Substitutions in a nanobody against a UPF0033 domain protein

The target was a UPF0033 domain-containing protein from Gammaproteobacteria. Its site comprised helical residues I14, M15, H18, H22, A38, D42, K45, F46, E48, F49 and L50, and loop residues C10, P11, C51, H52 and K71.

Target sequence: MKIDAIGLICPEPIMLLHKAIHESDSGQIIELIATDPAAKKDVEKFCEFLCHQLISFEKKDDQLIFRIKKK

Starting nanobody (VHH), 123 residues: QVQLQESGGGLVQAGGSLRLTCALSERSSDIIALGWFRQPPGKEREFVASLFVLLGILHYTDSVKGRFTISRDNAENTLYLQMNSLKTEDTAVYYCAAAQLVRGRRPYIETYWGQGTQVTVSS

This is the structural model for those sequences.
């Protein structure tokens, strides 16, 4: 599942991620693409509050690409 | 910024119950999530339960599902953790936490922590 959060600012990328995780099954991987510089720390805090695993983070040009595993 | 204070910890026999209370210093629409974490003796702090305010969605770590219930009272600005069927492995310092949106030109999310309350479960 992919979430396009390009151009969105805090807290909107987190709200989209939270909804997608809620609608997913355990073990599913969600990909989030964001451009807000705050998104990296926001996603890290979000995963801590949800006991989900941030499995990868990648920065390509101006895009922040996250892969989160629902526990 | 919100400040948090836990209470309700104590010594309890295995199989017993406790209710933890977290008083929040402000009623703010900028709090996006509330949670309970714990630090067992000699271990790192770990997630227990959370409540995401906007959608009302609750999350629990697997080891407490069916035994613990997170809830809140908006009128009293209070977060609760009801702990039933307690086990010795639930022994820890319990912390409440809030994820709060800090507004401004470049908004960000910050986490604020209480000081903790001890829960000891004896066999």
């Amino acid at each position: 599942m992919k979430i396009d959060a390009i151009g969105l600012i805090c807290p909107e990328p987190i709200m989209l991620l939270h909804k997608a995780i809620h609608e997913s099954d355990s073990g599913q991987i969600i990909e989030l693409i964001a451009t807000d510089p705050a998104a990296k720390k926001d996603v890290e805090k979000f995963c801590e509050f949800l006991c989900h695993q941030l499995i990868s983070f990648e920065k390509k040009d101006d895009q922040l690409i996250f892969r989160i595993k629902k526990k | 910024q919100v400040q948090l204070q836990e209470s309700g910890g104590g010594l309890v026999q295995a199989g017993g119950s406790l209710r933890l209370t977290c008083a929040l210093s402000e009623r703010s629409s900028d709090i996006i999530a509330l949670g309970w974490f714990r630090q067992p003796p000699g271990k790192e702090r770990e997630f227990v339960a959370s409540l995401f305010v906007l959608l009302g969605i609750l999350h629990y770590t697997d080891s407490v599902k069916g035994r613990f219930t997170i809830s809140r009272d908006n009128a009293e600005n209070t977060l609760y953790l009801q702990m039933n069927s307690l086990k010795t492995e639930d022994t820890a310092v319990y912390y409440c936490a809030a994820a709060q949106l800090v507004r401004g030109r470049r908004p960000y999310i910050e986490t604020y922590w209480g000081q903790g309350t001890q829960v000891t479960v004896s066999s």

Numbering ran sequentially along each chain, not by an antibody scheme. All structures and binding changes were computed, and none was measured. Each round was compared with the parent sequence, the best design up to that point. Substitutions always refer to the binder.

Round 1 combined I57Q in CDR2 with P107Y and Y108Q in CDR3, which per the model probably lowered affinity sharply. I57 had rested against target H18 and H22, P107 against C10, and Y108 had only grazed the target. No reliable pose emerged, so the loss could not be traced to one substitution.

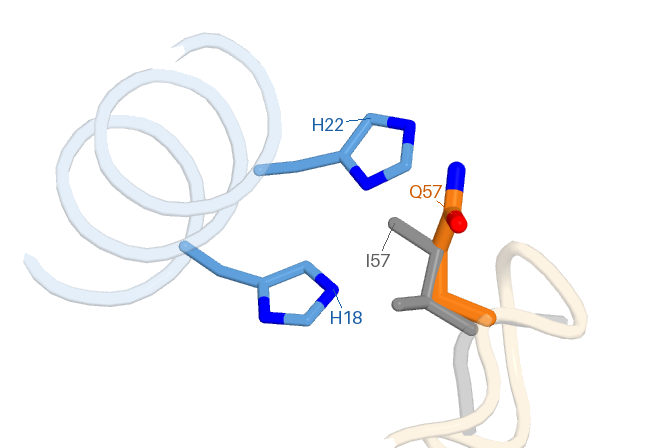
I57Q near target H18 and H22, with the old side chain gray, the new one orange and target residues blue. Throughout, dashed lines are the polar contacts of just the one model drawn; the text follows the consensus of the predictions, so the two can differ.

With S50W, I57H and A97I in round 2, the binder ended up with much worse predicted binding and no dependable pose. S50 in CDR2 had hydrogen-bonded to the backbone of target F49, while A97 in CDR3 lay against that residue. Larger side chains may have crowded it.

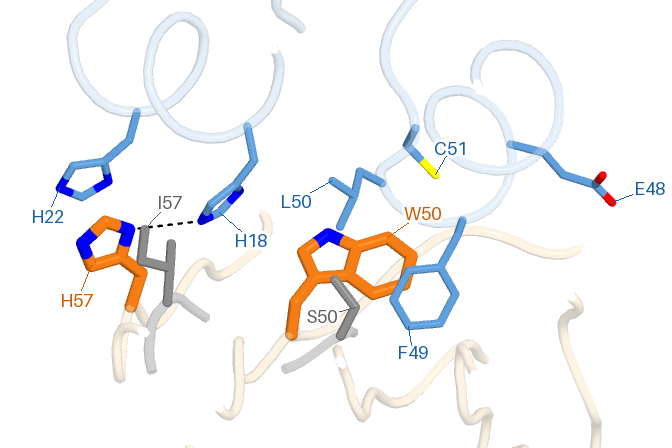
I57H and S50W with target H18, H22, F49 and L50.

Round 3 set A33Y, L54I and R106S against the parent sequence, and predicted binding was far stronger. In CDR1, A33 had reached only target F49, whereas Y33 also packed against F46 and H18 and hydrogen-bonded to H18. Tyrosine offers both an aromatic face and a polar tip, a plausible match for this mixed surface. Position 54 in CDR2 stayed on target M15, and position 106 in CDR3 made no lasting contact either way. Binder T111 gained a hydrogen bond to target K45, and binder F52 lost touch with F46, F49 and L50. All three substitutions were carried forward.

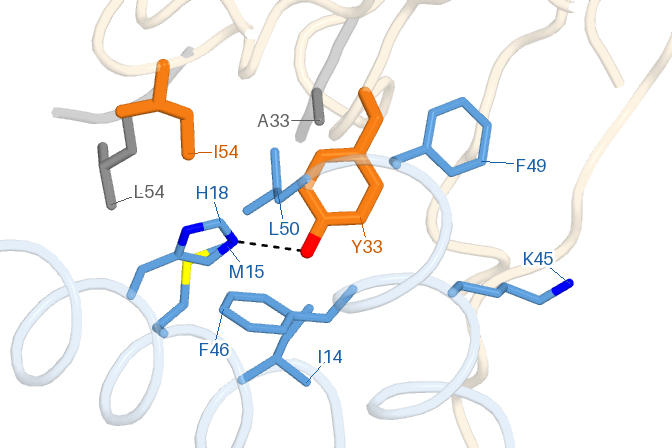
A33Y and L54I with target M15, H18, F46 and F49.

In round 4, the reversion Y33A appeared to impair predicted binding severely. Without the ring and its hydrogen bond to target H18, the model found no convincing pose. This isolated Y33 as essential to the new parent sequence, since I54 and S106 were not enough alone.

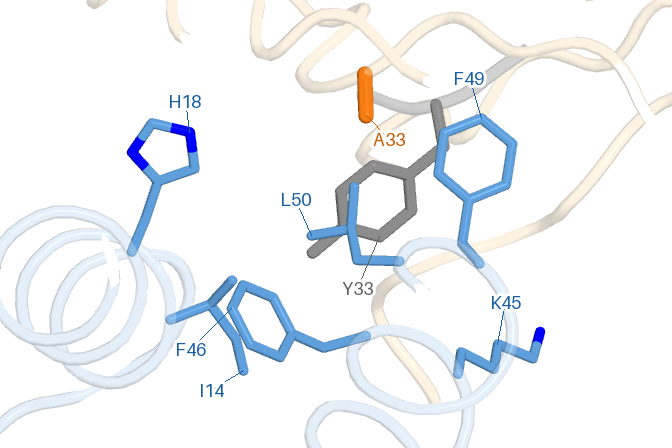
Y33A with target H18, F46, F49 and L50.

Carrying L101R in CDR3, the round 5 design was predicted to be a weaker binder than the parent sequence. Arginine kept leucine's contact with target P11 and added C10, but binder I54 came away from M15. A charged group may have suited this largely nonpolar patch poorly, even though new contacts formed elsewhere.

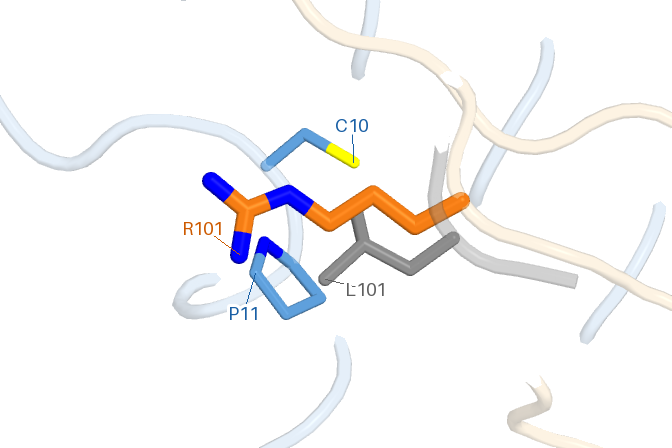
L101R beside target C10 and P11.

Computed affinity following H59V in round 6 turned out about unchanged. Valine lay against target L50 as the CDR2 histidine had, suggesting that this contact did not require a ring. The parent sequence kept H59.

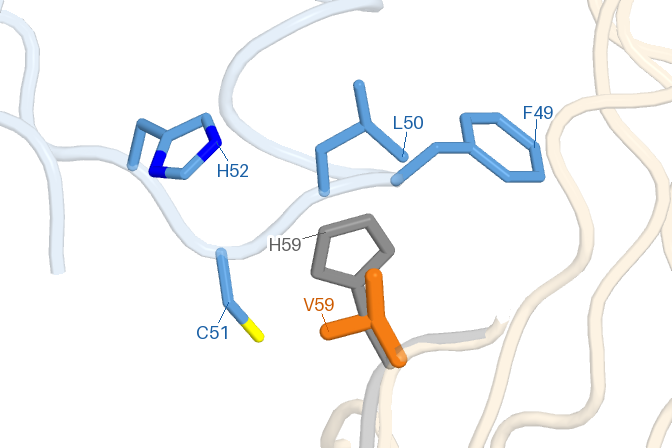
H59V with target F49, L50, C51 and H52.

Per the model, D30S, Y33A and F52L in round 7 probably cut affinity greatly, and no credible pose remained. D30 in CDR1 had made no stable contact, and F52 in CDR2 had touched target H18. Y33A had already been as damaging alone, so little was learned about the other two.

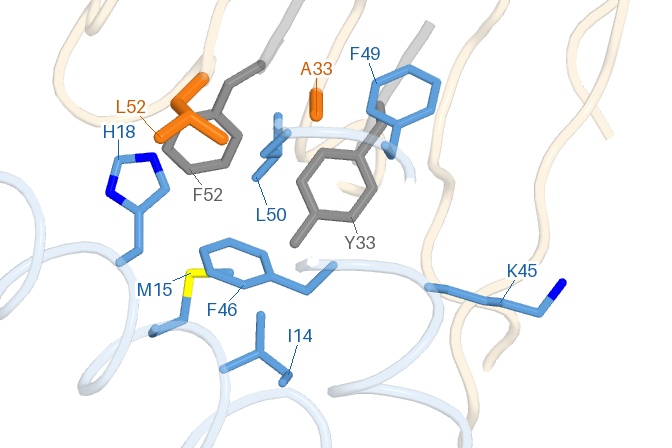
Y33A and F52L with target M15, H18, F46 and F49.

As for Y33V, P107V and I109W in round 8, the binder was predicted to bind much worse and could not be placed reliably. Besides removing the tyrosine, the set altered P107, next to target I9 and C10, and I109 in CDR3, nestled among C10, I14, D42 and K45. Tryptophan may have been too large there, but it was not tested alone.

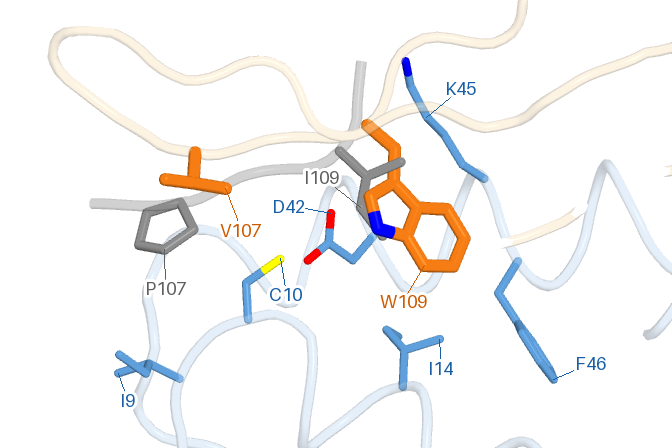
I109W and P107V with target I9, C10, I14, D42 and K45.

Round 9, with S50D, L101F and P107L, was far weaker than the parent sequence in the prediction and gave no trustworthy pose. Aspartate would be a poor partner for a backbone carbonyl, the likely acceptor of the bond from S50 to target F49. The other substitutions changed residues lying against target P11, I9 and C10, so the cause stayed open.

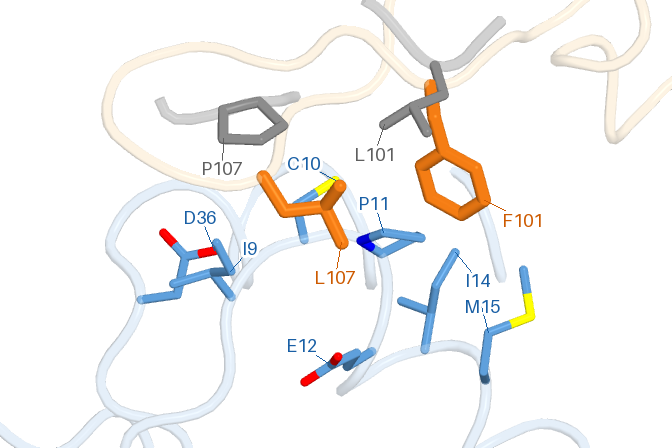
P107L and L101F, laid onto the earlier design's pose, near target I9, C10 and P11.

Y33L, S50H and P107F in round 10 appeared to impair modelled binding heavily, again without a settled pose. Leucine could not reproduce the tyrosine's hydrogen bond to target H18, and rings replaced compact residues beside F49 and C10. Any of these could have contributed.

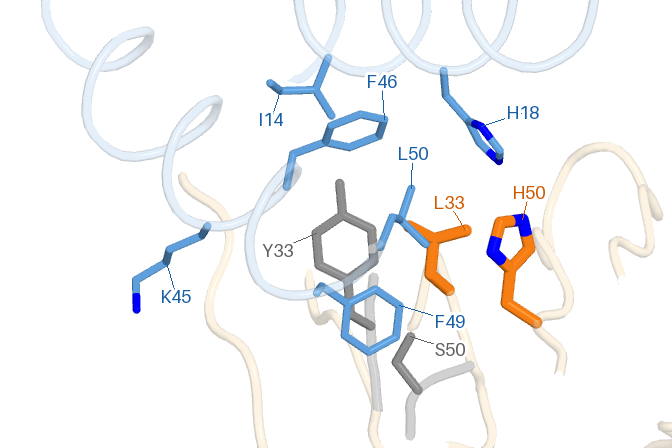
Y33L and S50H with target H18, F46, F49 and L50.

Carrying Y33F, G35A and S50H, the round 11 design was predicted to be a far weaker binder. F33 packed widely, against target I14, H18, F46, F49 and L50, and A35 in CDR1 met F49, which glycine had only brushed. However, F33 lacked the hydrogen bond to H18, and binder H50 lay against L50 without bonding to the F49 backbone. Framework F37 and F47 also lost contact with target E48 and F49, respectively. The added packing apparently did not make up for these losses.

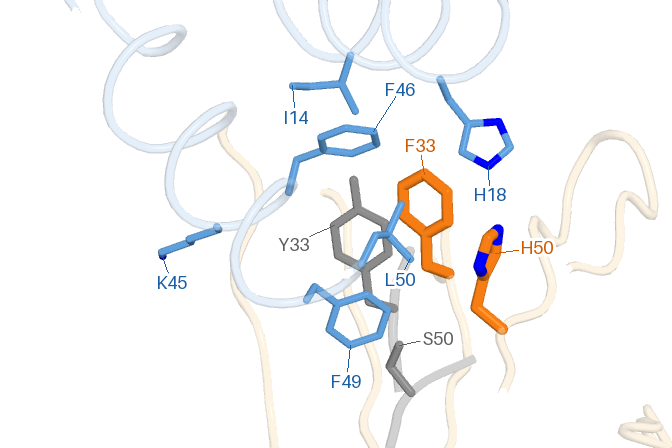
Y33F and S50H with target I14, H18, F46, F49 and L50.

Predicted affinity following S50T, P107K and I109V in round 12 turned out much lower, with the pose unresolved. Threonine kept a hydroxyl but added a branch near target F49, valine shortened the side chain that had reached I14, and lysine brought charge toward I9 and C10. Their effects could not be separated.

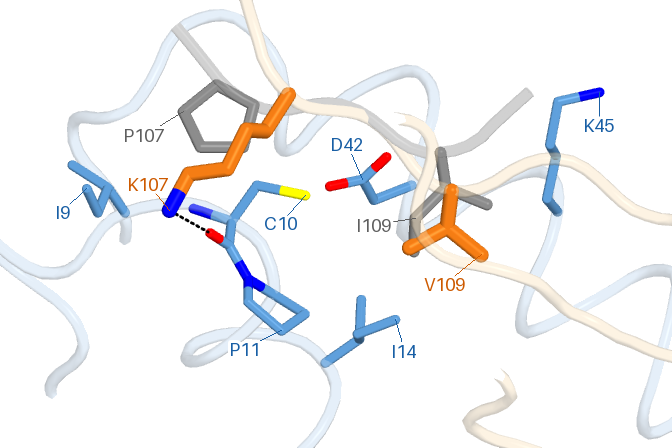
I109V and P107K with target I9, C10, I14, D42 and K45.

Per the model, T111Y in round 13 probably lowered affinity a great deal. The CDR3 threonine had hydrogen-bonded to target K45 and touched F49. Tyrosine lay against both but lost the bond, and the pose shifted, separating binder Y33 from target F46. The ring was likely too bulky for the original arrangement.

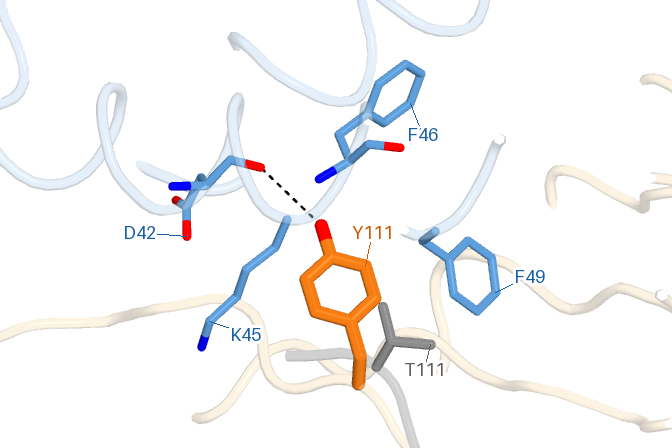
T111Y with target D42, K45, F46 and F49, the old binder laid onto the new pose.

With F52N in round 14, the binder ended up with better predicted binding. Phenylalanine had rested on target H18, whereas asparagine lay against L50. Binder I54 now reached H18, L55 reached H22, and H59 hydrogen-bonded to the L50 backbone. The smaller residue may have let CDR2 settle closer, and it was carried forward.

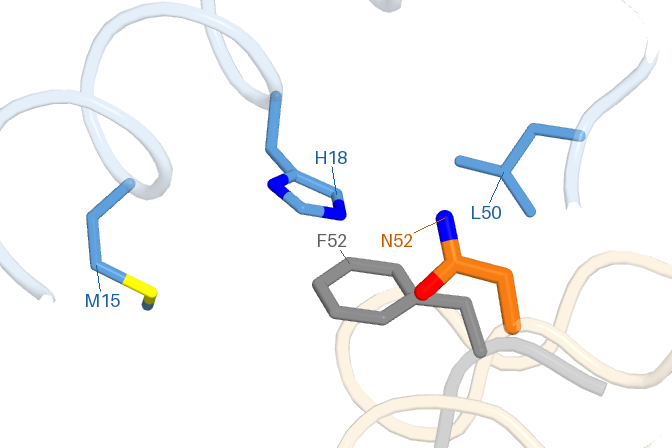
F52N with target M15, H18 and L50.

Round 15 compared S50G with the new parent sequence, and computed binding was far weaker. Glycine lost the hydrogen bond to the target F49 backbone and hardly reached that residue. A new bond from binder N52 to target H18 did not compensate. This pointed to a need for the serine hydroxyl, although added backbone flexibility may also have mattered.

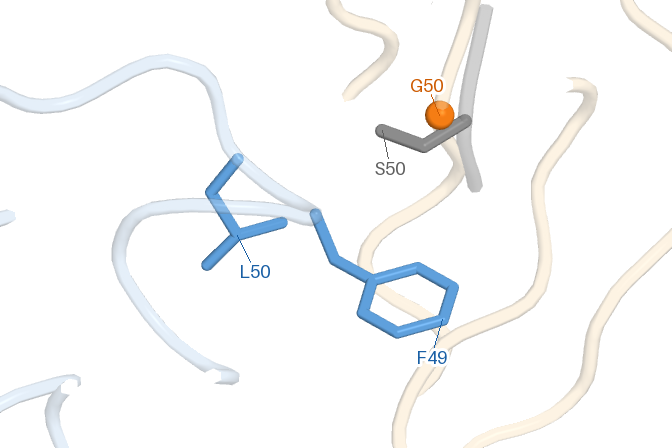
S50G beside target F49 and L50.

In round 16, I32L in CDR1 appeared to improve predicted binding. Isoleucine had only grazed target H18, and leucine made no persistent contact, so the contacts did not explain the gain. L32 joined the parent sequence.

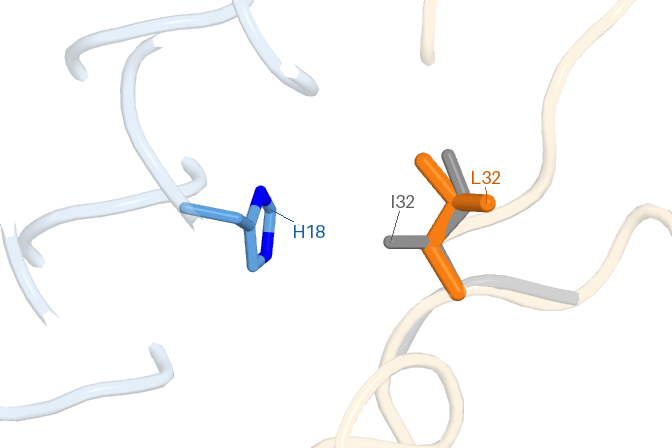
I32L near target H18.

Carrying I109N, the round 17 design was predicted to be a much weaker binder and had no reliable pose. I109 had packed against target C10, I14, D42 and K45 while its backbone hydrogen-bonded to D42. Asparagine retains that backbone group, so the likelier cause was the loss of the nonpolar side chain holding it in place.

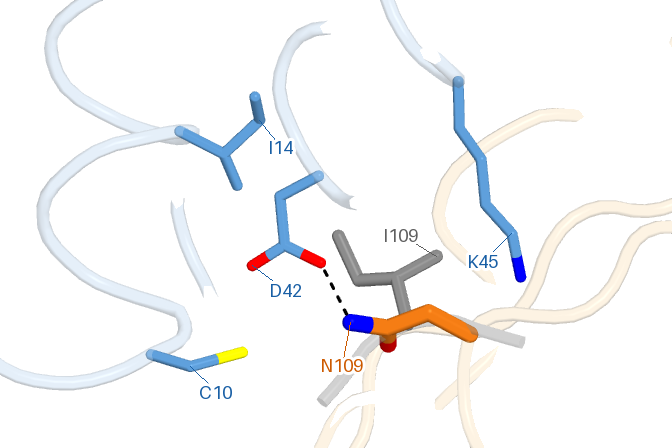
I109N with target C10, I14, D42 and K45.

The best design overall carried I32L, A33Y, F52N, L54I and R106S. It was predicted to bind far better than the start, with a confidently modelled interface.

Final sequence: QVQLQESGGGLVQAGGSLRLTCALSERSSDILYLGWFRQPPGKEREFVASLNVILGILHYTDSVKGRFTISRDNAENTLYLQMNSLKTEDTAVYYCAAAQLVRGRSPYIETYWGQGTQVTVSS

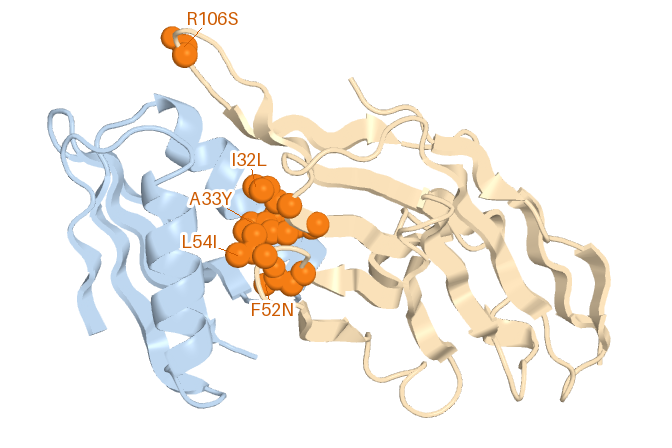
The final complex, target pale blue and binder pale orange, with side chains that differ from the start as orange spheres.

Overall, the predictions favored a binder that surrounded target F49 and secured its neighbors with hydrogen bonds. Tyrosine at binder position 33 covered F46, F49 and L50 while bonding to H18, and serine at 50 bonded to the F49 backbone. Isoleucine at 109 fitted by C10 and I14, and threonine at 111 bonded to K45. Binder F37, F47, A97 and A99 completed the surround of F49, and framework D62 formed a salt bridge with target K71, though none was tested singly. Asparagine was preferred to phenylalanine at 52 and leucine to isoleucine at 32, while 59 tolerated valine.

The predictions argued against stripping the side chain from 33 or 50, or placing asparagine at 109, a bulky ring at 111 or arginine at 101. Replacements for P107 and larger residues at 50 fared badly too, but only in combinations, so the evidence against them was weaker.